# Substitutions in a minibinder against a Puniceicoccales 3'-5' exonuclease

The target was a 3'-5' exonuclease from Puniceicoccales, or possibly one domain of it.

Target sequence: MSPAIKITKEEINDLPLNAYEGPITIVDDDEKLAKALKELRKEKILGFDTESRPSFKKGQNYPASLIQLGGEHHIWLFQISNFASLDALWEILADEEIIKAGVAIADDIKKLQELQDFTPGGFVEIATLSTQAGILNTGLRSLAALLLGFRISKRAQVSNWAKNTLTDIQIQYAATDAWVSRELYLHMQQLSQRAAARAKTASS

Starting binder sequence: MTAEELMDRAIDLFALLIDYAEETGDYELEDRLLDMFDDLADRVDEHDGDPSEIFREAIRELEAIFERSRR

This is the structural model for those sequences.
């Protein structure tokens, strides 16, 4: 039996810190939403995450405050309480032709469905892909460390995401999570393609 | 202060200290603060009634950590 692939907290903490440094748009009104949706419909693969105000009781769930969608060259952060309607954004989330990849996304999807129901389309759970590849780690930060070779900040992880104005630390944290989610998906696709190619030549 | 106001104060202190721990490279403190947050959530979830004193205790613990980090 081959040893399982994993990384420890100690190994993660020795890695260099990295963060998304490209363009970020805070989508906080309907005009910005319409503009962002035009660009999103051009994307084939998006990194996905959400943020909510922390809850300390299991029966008390705050709604999602922020949706992050990370494209090839741009990250959009949607402050969704500011919109008159969720319909157009939810069309992106339901579109099977656009991949939305993330880590531990089942609860995120459920929270969004509680705001407005939809049939999710194109969502990919990265932890499923990593487990199929024999990786024991399932969390975003450990997978980034193991597969991409850097660690990402935990700043703003515990913070109030429901405030009107996001801090610079919150913006970078949320954008970085979406960016890394997309990068992990692309990495897992490359690993899968290489494994399939090796299997084909081995069996011939 | 209401329980919600105390909760928000505790969240703000966690955010401040986690930010400080990462900025200074004290990743053991960072991990400990995240564990403390999870423990606080468990204590509040298990509590019947007003959780205000649980939050006050957490705030005092965080303030003590903050004072040590200033030295």
């Amino acid at each position: 039996m081959s040893p399982a692939i994993k990384i420890t907290k100690e190994e993660i903490n020795d890695l260099p810190l990295n963060a998304y440094e490209g363009p970020i748009t805070i989508v906080d009104d309907d005009e910005k939403l319409a503009k962002a949706l035009k660009e999103l419909r051009k994307e084939k693969i998006l990194g996905f995450d959400t943020e909510s105000r922390p809850s300390f009781k299991k029966g008390q769930n705050y709604p999602a405050s922020l949706i992050q969608l990370g494209g090839e060259h741009h990250i959009w952060l949607f402050q969704i309480s500011n919109f008159a309607s969720l319909d157009a954004l939810w069309e992106i989330l339901a579109d099977e032709e656009i991949i939305k990849a993330g880590v531990a996304i089942a609860d995120d999807i459920k929270k969004l469905q509680e705001l407005q129901d939809f049939t999710p389309g194109g969502f990919v759970e990265i932890a499923t892909l990593s487990t199929q590849a024999g990786i024991l780690n399932t969390g975003l930060r450990s997978l980034a460390a193991l597969l991409l070779g850097f660690r990402i900040s935990k700043r703003a992880q515990v913070s109030n995401w429901a405030k009107n104005t996001l801090t610079d630390i919150q913006i970078q944290y949320a954008a970085t999570d979406a960016w890394v989610s997309r990068e992990l998906y692309l990495h897992m696709q490359q690993l899968s393609q290489r494994a399939a190619a090796r299997a084909k030549t081995a069996s011939s | 202060m209401t329980a919600e106001e105390l909760m928000d104060r505790a969240i703000d202190l966690f955010a401040l200290l986690i930010d400080y721990a990462e900025e200074t490279g004290d990743y053991e403190l960072e991990d400990r603060l995240l564990d403390m947050f999870d423990d606080l959530a468990d204590r509040v979830d298990e509590h019947d009634g007003d959780p205000s004193e649980i939050f006050r205790e957490a705030i005092r613990e965080l303030e003590a950590i903050f004072e040590r980090s200033r030295r």

All structures and binding effects described here, however plausible, were predicted rather than measured.

Round 1. The binder substitutions Met7→Ser and Asp45→Ser left computed binding about the same. Ser7, in helix 1, still lay against target Phe56. Ser45, in helix 2, still touched target Lys58 but lacked the aspartate's hydrogen bonds to the backbone of target Phe56 and Lys58. The starting sequence remained the working design.

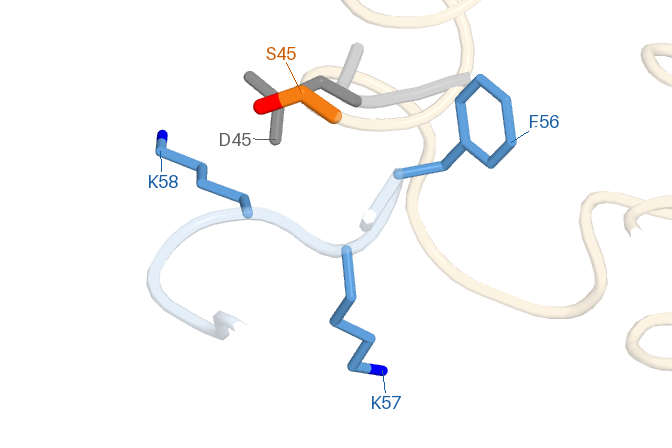
Binder Asp45→Ser beside target Phe56, Lys57 and Lys58, with the old side chain gray, the new one orange and target residues blue. Dashes in these pictures mark polar contacts in a single prediction; the description keeps to bonds found in a majority of the models.

Round 2. With Ala15→Gln, Asp19→Ile and Leu34→Phe, the binder was predicted to bind more tightly. In helix 1, Gln15 reached target Ser159, while Ile19 gave up a salt bridge to target Arg155 but packed against it and Ile169. In helix 2, Phe34 extended the leucine's contact with target Lys154 to Gln157 and Val158. Broader packing may explain the joint gain, and all three entered the working design.

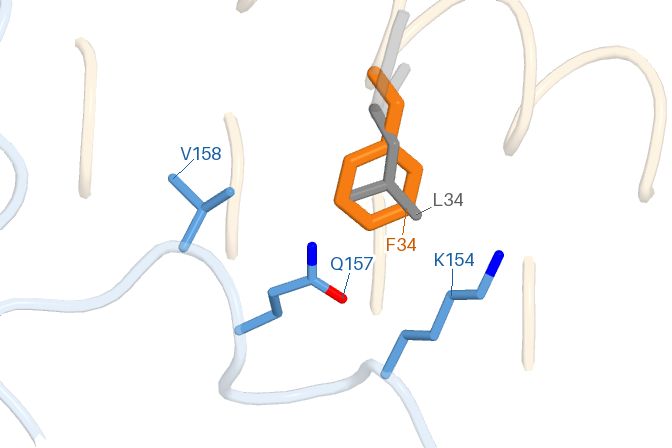
Binder Leu34→Phe with target Lys154, Gln157 and Val158.

Round 3. Ile11→Phe and Leu40→Val were predicted to destabilize the complex. Ile11, in helix 1, had spanned target Pro54, Phe56, Val158 and Ser159, whereas phenylalanine met only the first two. Val40 still touched target Phe56. The ring may have fitted between the two target loops less well than the branched isoleucine. Neither substitution was kept.

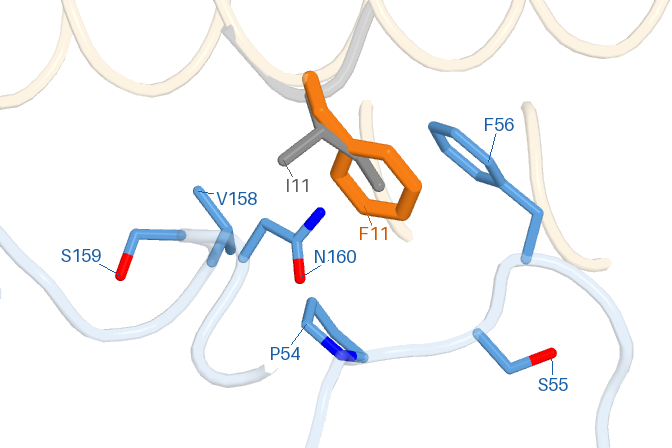
Binder Ile11→Phe among target Pro54, Phe56, Val158 and Ser159.

Round 4. After Glu22→Asn and Tyr27→Asn, computed binding went down sharply. Glu22, in helix 1, had formed a salt bridge with target Arg155 and hydrogen bonds to target Ser153 and the Lys154 backbone. Tyr27, in helix 2, had hydrogen-bonded to target Arg151. The variant could not be placed reliably on the target, leaving its contacts unknown, and it was discarded.

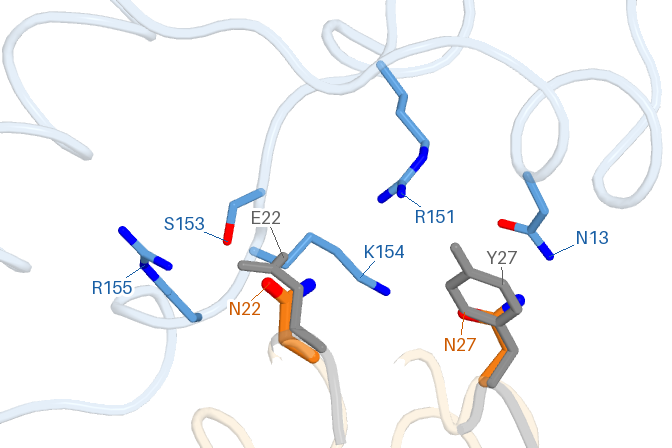
Binder Glu22→Asn and Tyr27→Asn with target Asn13, Arg151, Ser153, Lys154 and Arg155.

Round 5. Tyr27→Phe and Ala41→Lys, both in helix 2, were predicted to stabilize the complex. Lacking the hydroxyl, Phe27 traded a hydrogen bond to target Arg151 for packing against it, and stayed beside target Asn13. Lys41 touched target Phe56, as alanine had. Added nonpolar contact may have helped at either position, and both were carried forward.

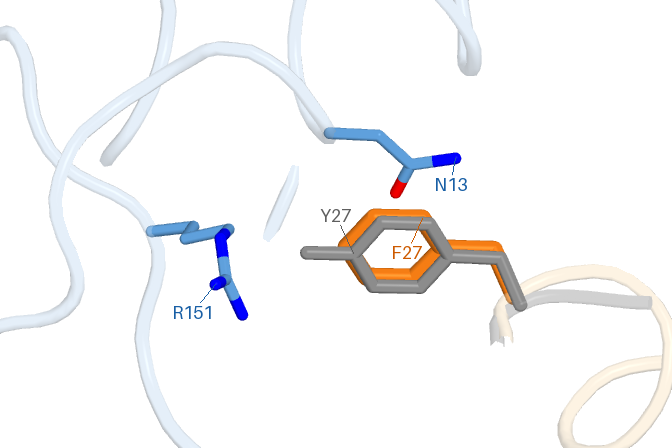
Binder Tyr27→Phe beside target Asn13 and Arg151.

Round 6. Met7→Ala and Glu23→Asp, both in helix 1, raised computed binding. The shorter side chains kept the same partners: Ala7 rested on target Phe56, and Asp23 formed a salt bridge with target Arg155. Binder Ile19 lost touch with target Ile169. The contacts did not explain the improvement. Both substitutions joined the working design.

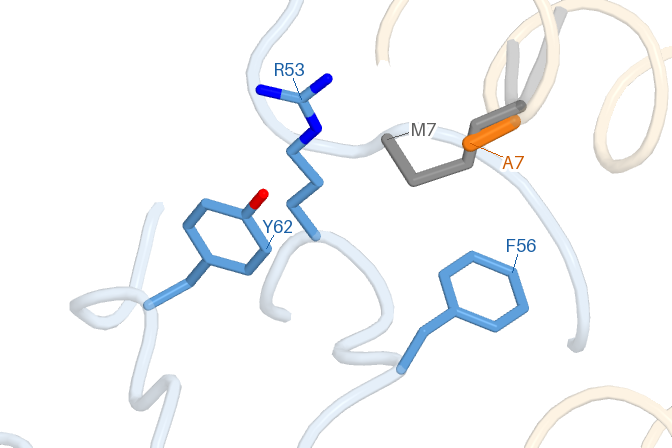
Binder Met7→Ala near target Arg53, Phe56 and Tyr62.

Round 7. A variant carrying Glu4→Gln, Phe37→His and Asp45→Ser was predicted to bind worse and was dropped. Neutral Gln4, in helix 1, exchanged a salt bridge with target Arg53 for a hydrogen bond to Tyr62. His37, in helix 2, retained target Phe56 and Val158 but lost Pro54, and Ser45 only grazed the target. The missing charge pair was one plausible cause among several.

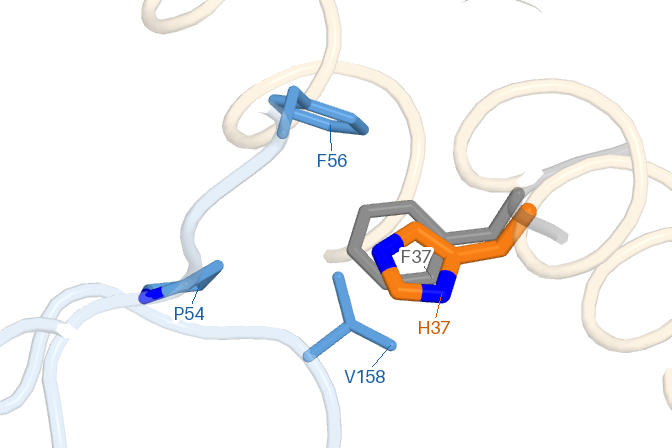
Binder Phe37→His with target Pro54, Phe56 and Val158.

Round 8. Phe27→Asp and Phe34→Asp lowered computed binding. Asp27 hydrogen-bonded to target Asn13 but no longer met Arg151. Asp34 formed a salt bridge with target Lys154 in place of the ring's packing across Lys154, Gln157 and Val158. The new polar bonds apparently did not make up for the lost aromatic surface, and both phenylalanines stayed.

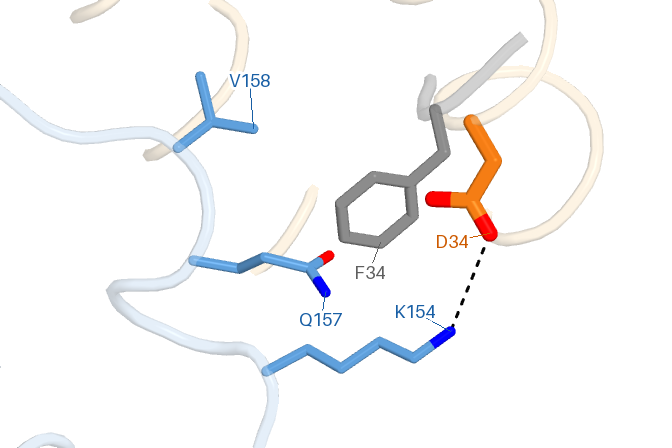
Binder Phe34→Asp beside target Lys154, Gln157 and Val158.

Round 9. Gln15→Ser, Phe37→Lys and Asp45→Ser made little difference to predicted binding. Ser15 lost the glutamine's hydrogen bond to the target Arg155 backbone, Lys37 touched only target Val158, and Ser45 held on to target Lys58. New packing elsewhere, including binder Phe14 against target Phe56, may have compensated. The working design was unchanged.

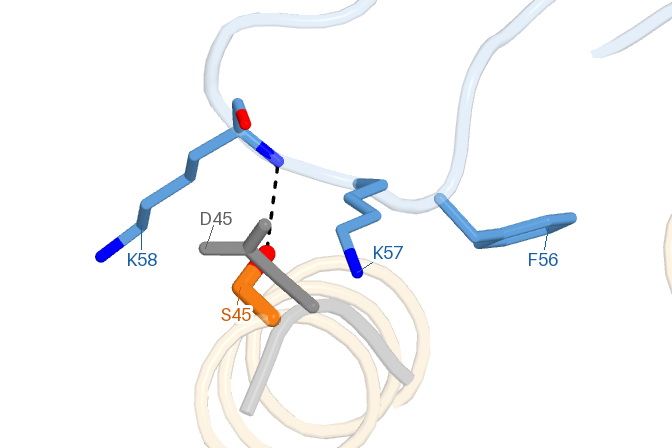
Binder Asp45→Ser near target Phe56, Lys57 and Lys58.

Round 10. With Leu16→Ala and Asp45→Ser, computed binding held roughly steady, and neither was adopted. Position 16, in helix 1, had no persistent target contact with either side chain. Ser45 kept the main-chain hydrogen bond to target Phe56 and the packing against Lys58, suggesting that this position did not need a carboxylate.

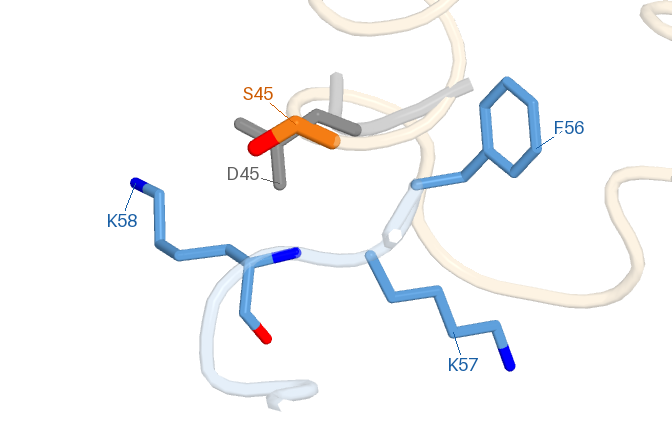
Binder Asp45→Ser alongside target Phe56, Lys57 and Lys58.

Round 11. Glu22→Tyr and Val44→Thr were predicted to destabilize the complex severely and were rejected. Tyr22 lay against target Leu17, Ser153 and Arg155 without the glutamate's hydrogen bonds or salt bridge. Thr44, in helix 2, stayed on target Phe56 and bonded to its backbone but lost Lys57. Removal of the Glu22 network seemed the likelier cause.

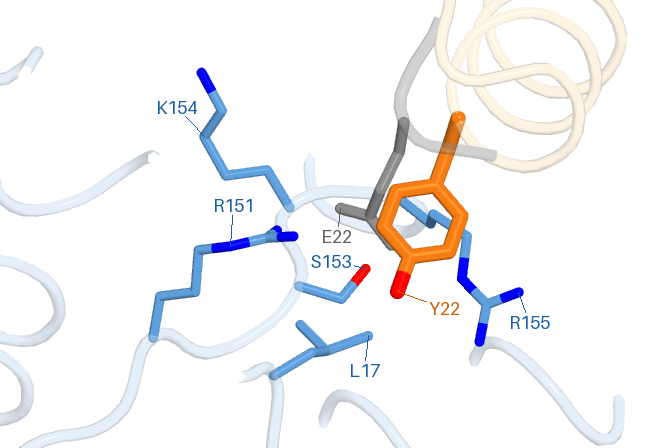
Binder Glu22→Tyr among target Leu17, Ser153, Lys154 and Arg155.

Round 12. With Glu4→Arg, Leu40→Lys and Phe55→Glu, the binder was predicted to bind more weakly. Arg4 reached target Phe56 but put a positive charge beside target Arg53, formerly a salt-bridge partner. Lys40 in helix 2 and Glu55 in helix 3 both lost contact with target Phe56. Repulsion and thinner nonpolar cover of that ring may both have contributed. None was retained.

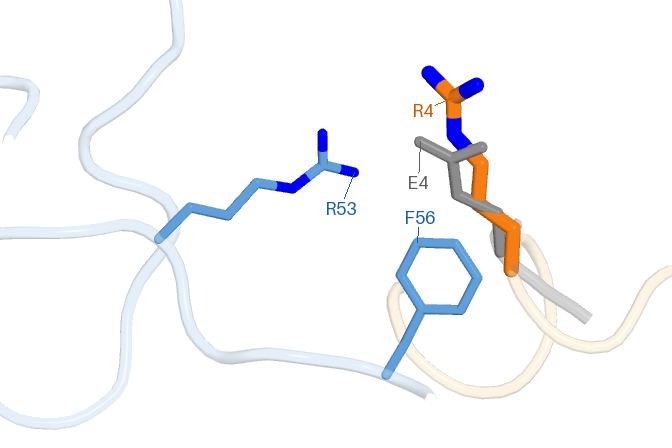
Binder Glu4→Arg beside target Arg53 and Phe56.

Round 13. Gln15→Met and Asp31→Met brought computed binding down and were set aside. Met15 touched target Ala156, Ser159 and Ile169 but lacked the hydrogen bond to the Arg155 backbone. Met31, in helix 2, lost a salt bridge to target Lys9 and found no lasting partner. The added packing apparently failed to offset the two polar bonds.

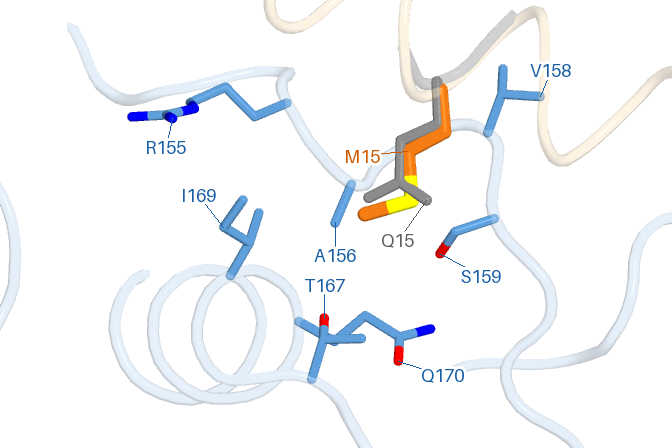
Binder Gln15→Met among target Arg155, Ala156, Ser159 and Ile169.

Round 14. The pair Phe14→Glu and Phe37→Met gave a design predicted to bind worse, which was not kept. Glu14, in helix 1, still met target Val158, now placing a charge against a nonpolar side chain. Met37 kept target Phe56 and Val158 but lost Pro54. Because Lys37 had lost more in round 9 without a net penalty, the new charge was a reasonable, though unproven, suspect.

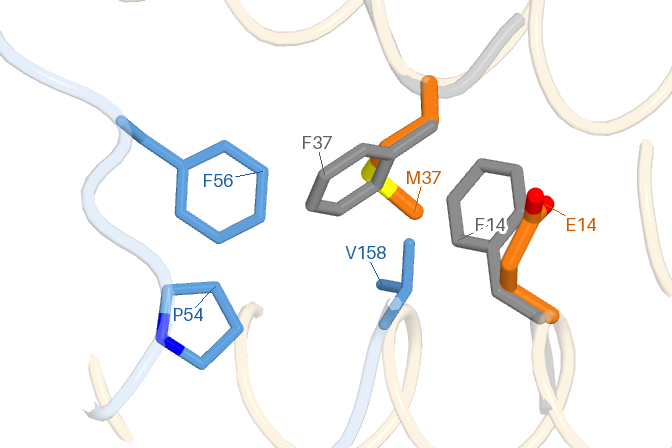
Binder Phe37→Met and Phe14→Glu with target Pro54, Phe56 and Val158.

Round 15. Following Glu22→Leu, Leu40→Gln and Lys41→Thr, computed binding fell steeply. Leu22 touched target Lys154 and Arg155, but its side chain could form no polar bonds. Gln40, Thr41 and the unchanged binder Ile11 all lost contact with target Phe56. Losses at both sites probably mattered, and the working design stood.

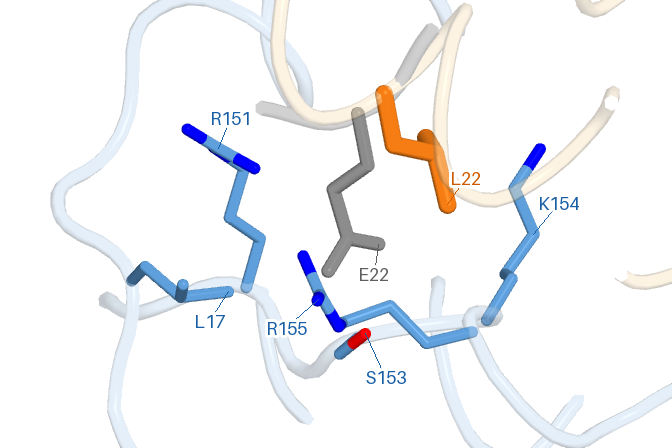
Binder Glu22→Leu near target Leu17, Ser153, Lys154 and Arg155.

The best design overall was the working design from round 6, predicted to bind far better than the start and with a confidently modelled interface. It carried Met7→Ala, Ala15→Gln, Asp19→Ile, Glu23→Asp, Tyr27→Phe, Leu34→Phe and Ala41→Lys.

Final binder sequence: MTAEELADRAIDLFQLLIIYAEDTGDFELEDRLFDMFDDLKDRVDEHDGDPSEIFREAIRELEAIFERSRR

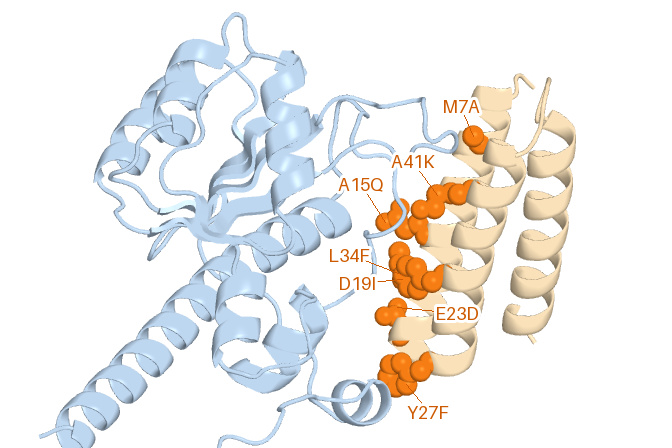
The whole final complex, with the target pale blue, the binder pale orange and side chains that differ from the start as orange spheres.

Substitutions always came in groups, so preferences at single positions remained inferences. The predictions most clearly favored glutamate at binder position 22, bonded to target Ser153, Lys154 and Arg155: every variant with asparagine, tyrosine or leucine there fared far worse. They also favored nonpolar cover of target Phe56 and Val158, with isoleucine at binder position 11, leucine at 40 and phenylalanine at 14, 34 and 55, plus phenylalanine at 27 against target Asn13 and Arg151. Around these, they favored acidic residues at binder positions 4 and 31, facing target Arg53 and Lys9, and glutamine over methionine at 15.

Small side chains were tolerated at binder positions 7 and 45, and the evidence at 37 was mixed. The predictions argued against removing the Glu22 carboxylate, enlarging Ile11 to a ring, placing a positive charge beside target Arg53, or putting charges at the binder's nonpolar positions 14, 27, 34, 40 and 55.